Client: The target is bacterial thioredoxin: MIAICLNCNRLNNIPKNKLKNKPNCGNCKNPIYSGQPINVSGIQLTRAIEKTDELLVVDFWATWCGPCKTFAPTFKQVTTQLEPKARFIKIETEKEQVISTKHNIRSIPTLAIFKDGKEIERISGSLSAPDFINWVNQYT

The starting minibinder is: MELERRMRRAGFSERDIAFFRNEYPELYEYMREHPGVRFEELPEEMRREIERESLDDIYLIFNALNQ

A model of the two together, with the target as the first chain:
């Protein structure tokens, strides 16, 4: 499994049987999987999509978006439950305008799944925790 | 400062600018020294390396700056 360190942006090769062992980045020594969703930059997301083998789940959101904030605890809960099987990333659309435009984000919240350099699926809006887990698990 | 200002105007975050500076320091410095340079105007060796390595993060930068 090629995974990105979201602290220092180094790519790490993690044997699949070691993913649950709380792997640390070989460069900066921070944990690869924090158990929490992380806001990233647009360029970080681009590297994660192109250069990793990770199943990426992205929440496009904004501080002015009430439904986004209502969904945030569910996104966090599912992150804790499904890591390291999938990686959960947040993009704040007001701060990350280039990547939000590139991915044609026209409404928020938008949930998107990426694998093998490609967007596999997206949903405009939010999901309950069971529905979100079932959705992500279609691709794990 | 002109490169960073253009990146901000295009909608890149401060984290994007820091990422570019730290991960691609030679290209970053070249683009600072050559304001408004387009991808096709880069030195041939630099262009070929970017193409060979399939650096989509660099293409994201150029596409946003040269719209």
């Amino acid at each position: 499994m090629i995974a990105i360190c979201l602290n220092c942006n180094r790519l790490n090769n993690i044997p699949k049987n070691k993913l649950k062992n709380k792997p640390n980045c070989g460069n900066c020594k921070n944990p690869i999987y924090s158990g929490q969703p992380i806001n990233v930059s647009g360029i970080q997301l681009t590297r994660a999509i192109e250069k990793t083998d990770e199943l990426l789940v992205v929440d496009f959101w904004a501080t002015w978006c009430g439904p986004c904030k209502t969904f945030a605890p569910t996104f966090k809960q599912v992150t804790t439950q499904l890591e390291p099987k999938a990686r959960f990333i947040k993009i704040e659309t007001e701060k990350e305008q280039v990547i939000s435009t590139k991915h044609n984000i026209r409404s928020i919240p938008t949930l998107a799944i990426f694998k093998d350099g490609k967007e596999i699926e997206r949903i405009s809006g939010s999901l309950s925790a069971p529905d979100f887990i079932n959705w992500v698990n279609q691709y794990t | 400062m002109e490169l960073e200002r253009r990146m901000r105007r295009a909608g890149f975050s401060e984290r994007d600018i820091a990422f570019f500076r730290n991960e691609y320091p030679e290209l970053y410095e070249y683009m600072r020294e050559h304001p408004g340079v387009r991808f096709e105007e880069l030195p041939e060796e630099m262009r070929r390396e970017i193409e060979r390595e399939s650096l989509d993060d660099i293409y994201l930068i150029f596409n946003a700056l040269n719209q």

Consultant: The structures and binding effects discussed here, however plausible, are predictions rather than measurements.

Client: What does A10W do? Binder Ala10, in helix 1, just grazes target Val98.

Consultant: Computed binding goes down sharply, and no reliable bound arrangement emerges. Tryptophan is probably too bulky here.

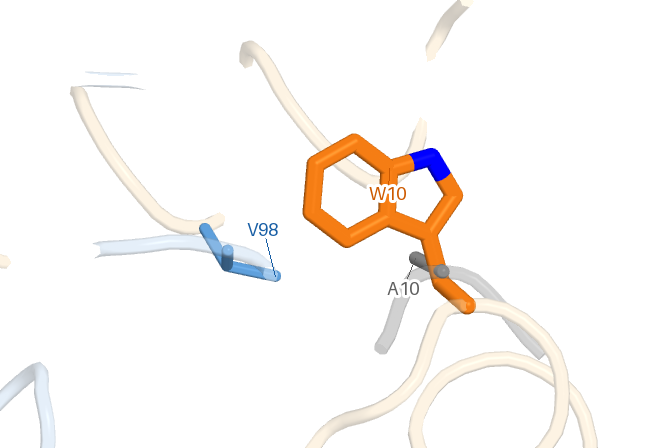
A10W overlaid on the earlier pose near target Val98, with the old side chain gray, the new one orange and target residues blue. Each close-up shows one of several predicted models, with close polar atoms joined by dashes; a bond that most other predictions lack is treated as absent in the text.

Client: And D16L with E23L, in helix 2? Binder Asp16 hydrogen-bonds to target Ser41 and the Gly42 and Ile43 backbone, while binder Glu23 forms salt bridges with target Arg10 and Arg47.

Consultant: Predicted binding is reduced, and the binder's placement becomes uncertain. Leucine side chains cannot make those polar contacts, though either edit could be responsible.

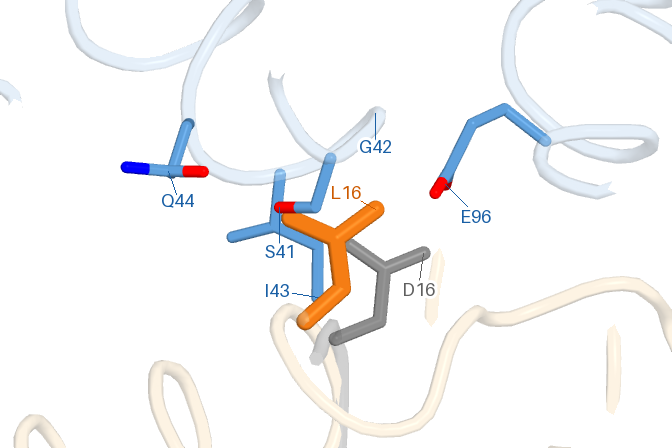
D16L overlaid on the earlier pose, with target Ser41, Gly42 and Ile43.

Client: What about S13P with D16N? Besides Asp16, this replaces binder Ser13, a loop residue hydrogen-bonded to target Glu96.

Consultant: There is a large drop in computed binding, with no convincing complex. Proline lacks serine's hydroxyl and restricts the backbone, while neutral asparagine may hold the target's backbone less well. Their effects cannot be separated.

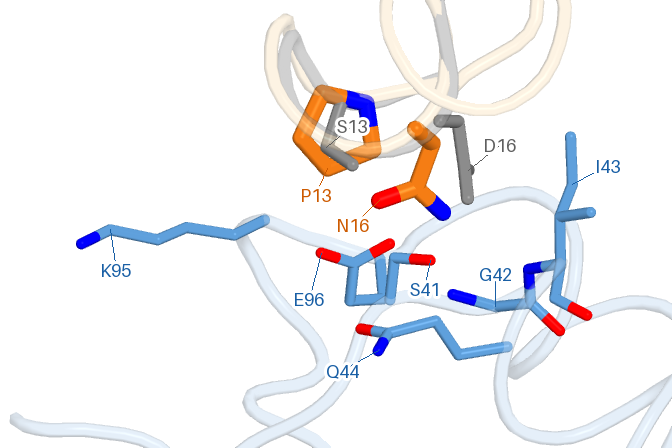
S13P and D16N overlaid on the earlier pose, with target Ser41, Gly42, Ile43 and Glu96.

Client: L60A changes a helix 5 leucine resting against target Val98, Ile99 and Lys102. What happens?

Consultant: Predicted binding is greatly reduced, and the mutant has no clear docking position. Alanine is probably too short to cover this largely hydrophobic patch.

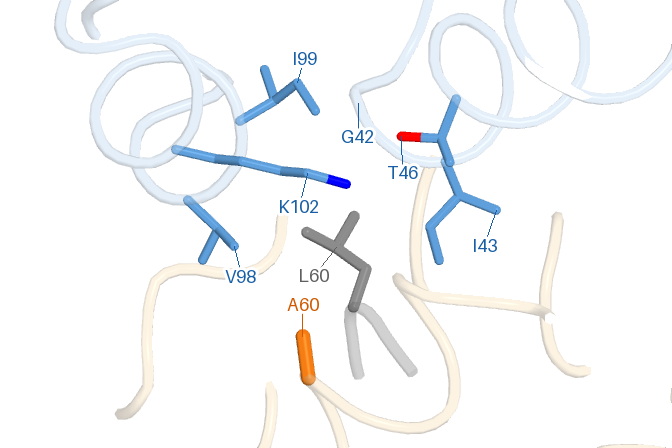
L60A with target Val98, Ile99 and Lys102.

Client: And R15L? Binder Arg15, in helix 2, lies against target Val40 and hydrogen-bonds to its backbone and that of Asn39.

Consultant: Computed binding is essentially unchanged, so the starting sequence remains the working design. Leucine only brushes target Ser41, suggesting that arginine's contacts bring little net benefit.

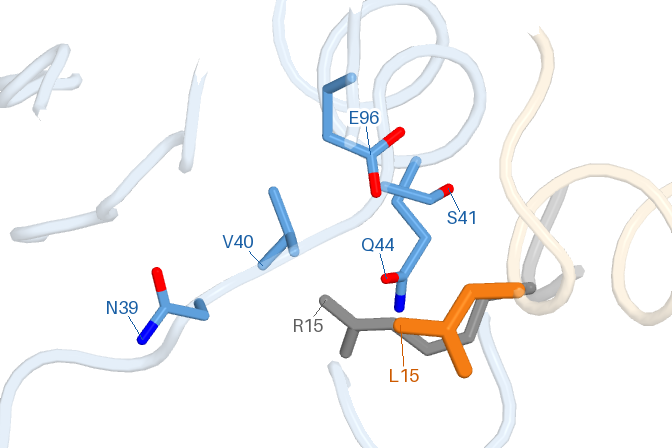
R15L with target Asn39, Val40 and Ser41.

Client: How does G11I fare? Binder Gly11, in a loop, shares a backbone-to-backbone hydrogen bond with target Gln97.

Consultant: Predicted binding falls steeply, leaving no dependable pose. Glycine may permit a backbone shape or close approach that branched isoleucine cannot.

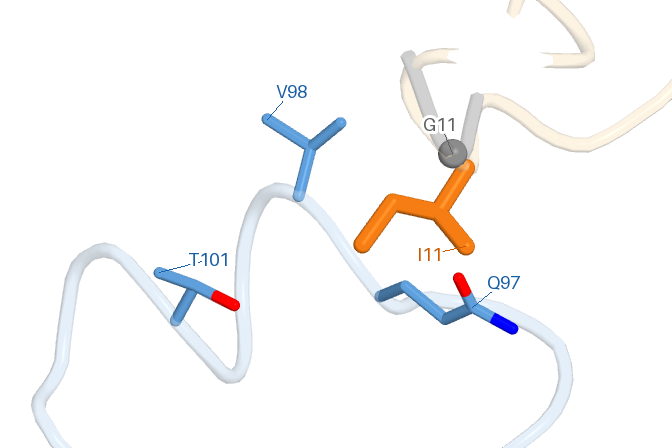
G11I overlaid on the earlier pose, with target Gln97, Val98 and Thr101.

Client: What about R15Q, again replacing the arginine that reaches target Asn39 and Val40?

Consultant: Computed binding goes up, and this mutant becomes the working design. Glutamine lightly contacts target Val40, Ser41, Gln44 and Glu96. A neutral polar group may suit these surroundings better than arginine or leucine, though such faint contacts hardly explain the gain.

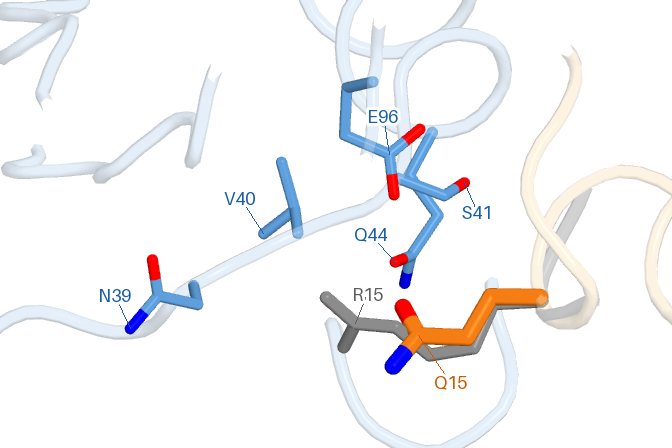
R15Q with target Val40, Ser41, Gln44 and Glu96.

Client: And E53F? Binder Glu53, in helix 4, hydrogen-bonds through its backbone to target Lys51.

Consultant: Predicted binding is reduced. That bond survives, but binder Asp56 loses its backbone hydrogen bond to target Glu50, and binder Asp57 no longer sits close to that glutamate. Phenylalanine may shift this stretch of the binder.

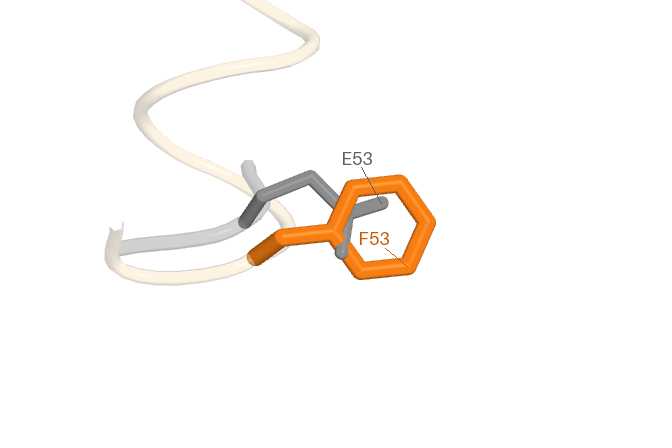
E53F, with no target residue close enough to be drawn.

Client: F12N replaces a loop phenylalanine nestled against target Ile43 and Val98. What follows?

Consultant: Computed binding goes far down, without a trustworthy complex. Small, polar asparagine is presumably a poor partner for these hydrophobic side chains.

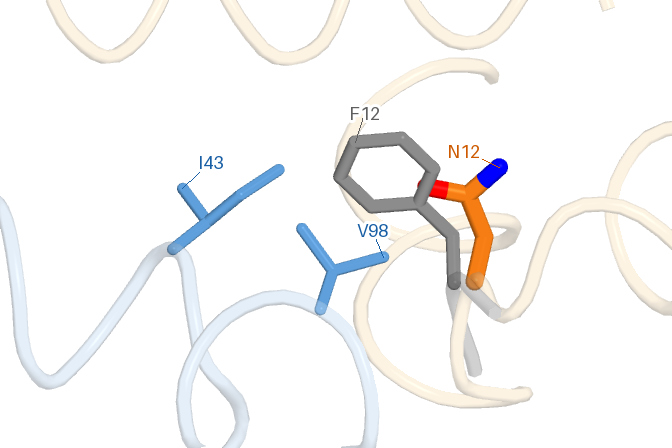
F12N with target Ile43 and Val98.

Client: What does S13Q do, at the binder serine that hydrogen-bonds to target Glu96?

Consultant: It strongly reduces predicted binding, and the pose is unresolved. Glutamine can also donate hydrogen bonds, but may be too long to make this one.

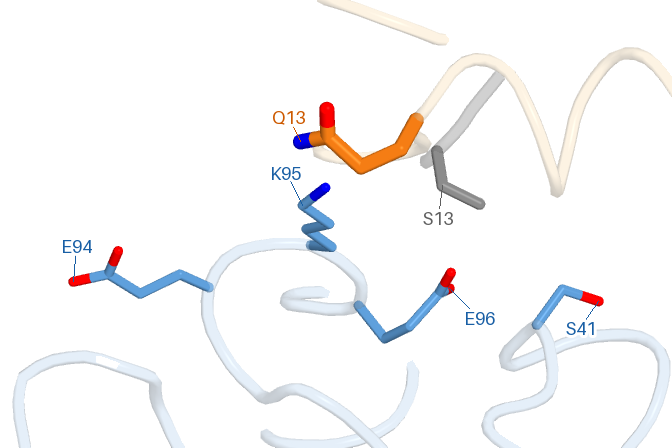
S13Q with target Ser41, Glu94, Lys95 and Glu96.

Client: And S13H, at that same contact with target Glu96?

Consultant: Again computed binding drops sharply, with no settled placement. Together with glutamine and the proline-containing mutant, this suggests a site suited to serine's small size and hydroxyl.

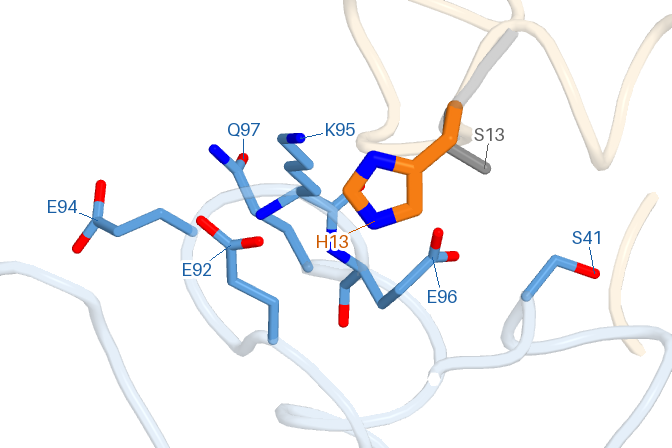
S13H overlaid on the earlier pose, with target Ser41, Lys95, Glu96 and Gln97.

Client: What about S54G with D56E? Binder Ser54, in a loop, skims target Glu50 and Lys51. Binder Asp56, in helix 5, touches Glu50 despite their like charges and makes a backbone hydrogen bond to it.

Consultant: Predicted binding is improved, and both edits join R15Q in the working design. Gly54 only grazes target Lys51, Glu56 stays against target Glu50 without the hydrogen bond, and binder Asp57 is no longer near Glu50. A more flexible loop or eased repulsion might help, but neither edit can be credited alone.

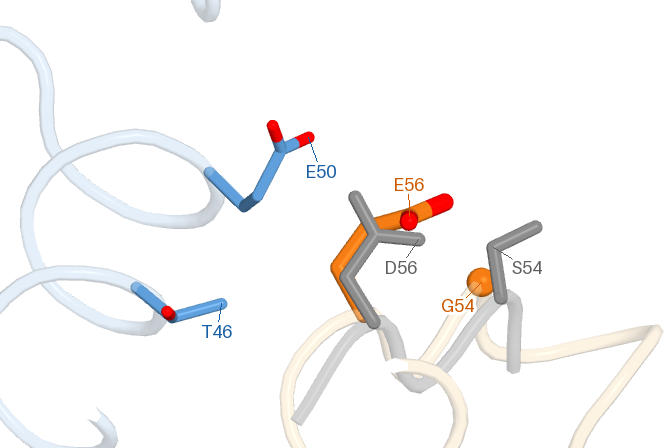
S54G and D56E with target Thr46 and Glu50.

Client: And E23D with E56S? Binder Glu23 now makes its salt bridge with target Arg47, and binder Glu56 leans on target Glu50.

Consultant: Computed binding goes down. Asp23 keeps the salt bridge and Ser56 hydrogen-bonds to target Glu50, but binder Phe12 and Phe19 lose contact with target Ile43, and Phe19 with target Arg47 too. Looser packing may be the cost.

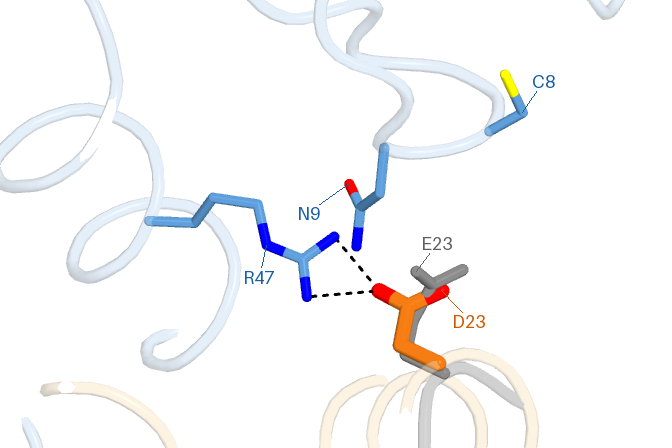
E23D with target Cys8, Asn9 and Arg47.

Client: What does E56S do alone, replacing the glutamate beside target Glu50?

Consultant: Predicted binding is reduced here too. Serine still touches Glu50 and swaps a like-charge pairing for a hydrogen bond, so the contacts don't explain the decline. The binder's phenylalanines keep their contacts, suggesting that their earlier loss involves E23D.

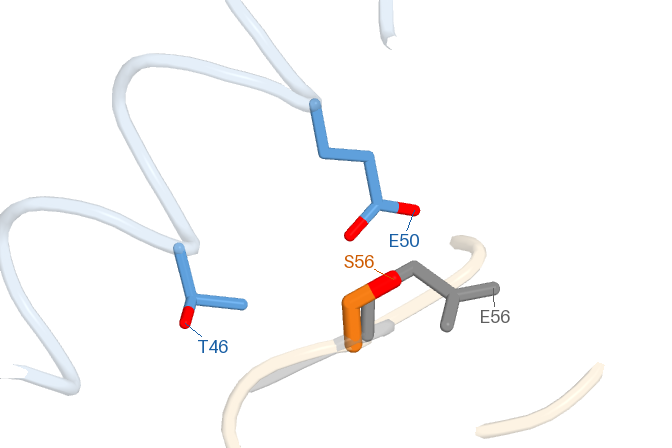
E56S with target Thr46 and Glu50.

Client: How about F12Y with I61E? Binder Phe12 contacts target Ile43 and Val98, and binder Ile61, in helix 5, also meets Ile43.

Consultant: Computed binding goes down heavily, and no credible complex appears. Both edits bring polar groups to a hydrophobic patch, where burying them is probably costly. Each one's share is unknown.

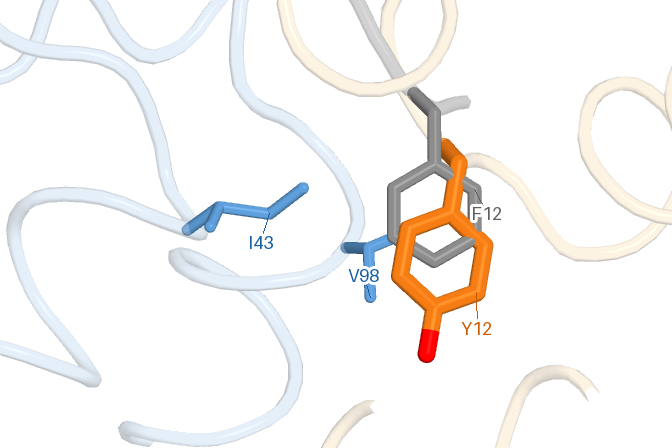
F12Y with target Ile43 and Val98.

Client: And D57E? Binder Asp57, in helix 5, sits against target Ile43 and Thr46 and forms a salt bridge with target Arg47.

Consultant: Predicted binding is greatly improved, and the edit enters the working design. Glutamate keeps those contacts and also lies against Arg47. Its extra methylene probably allows closer packing while preserving the charge pair.

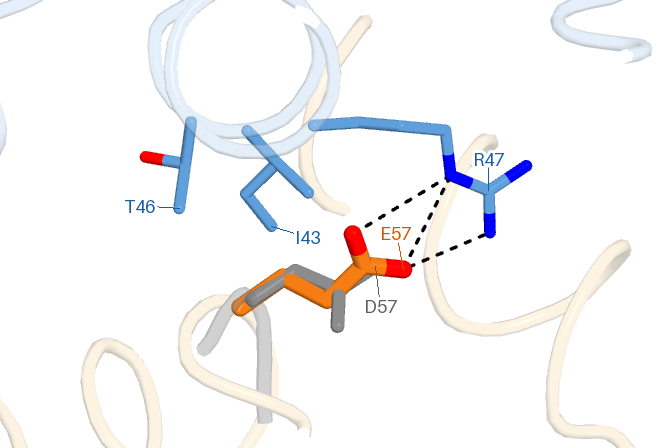
D57E with target Ile43, Thr46 and Arg47.

Client: Which design is best overall?

Consultant: The one carrying R15Q, S54G, D56E and D57E, with computed binding far above the start and a confidently modelled interface: MELERRMRRAGFSEQDIAFFRNEYPELYEYMREHPGVRFEELPEEMRREIEREGLEEIYLIFNALNQ

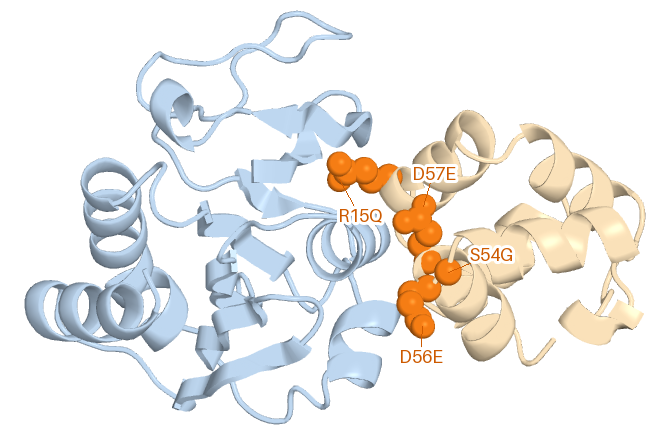
The final complex, with the target pale blue, the binder pale orange and side chains that differ from the start as orange spheres.

Client: So what does this target want from a binder?

Consultant: The predictions favor hydrophobic cover for target Ile43, Val98 and Ile99. Binder Phe12 and Leu60 have the clearest support, with Phe19, Ile61 and Ala64 adding contacts. They also favor keeping binder Ala10, Gly11 and Ser13 small, with the serine bonded to target Glu96. Binder Asp16 appears to anchor target Ser41 through Ile43, though it is only edited in pairs.

Around target Arg47, they favor glutamate over aspartate at binder position 57, with Glu23 supplying another salt bridge. Glutamine is preferred at binder position 15, where it hydrogen-bonds to target Gln44 in the final model, and so is the binder pair Gly54 and Glu56.

They argue against bulk at binder positions 10, 11 and 13, phenylalanine at 53, serine at 56, and smaller or polar replacements on the hydrophobic patch. An added hydrogen bond alone does not guarantee better predicted binding.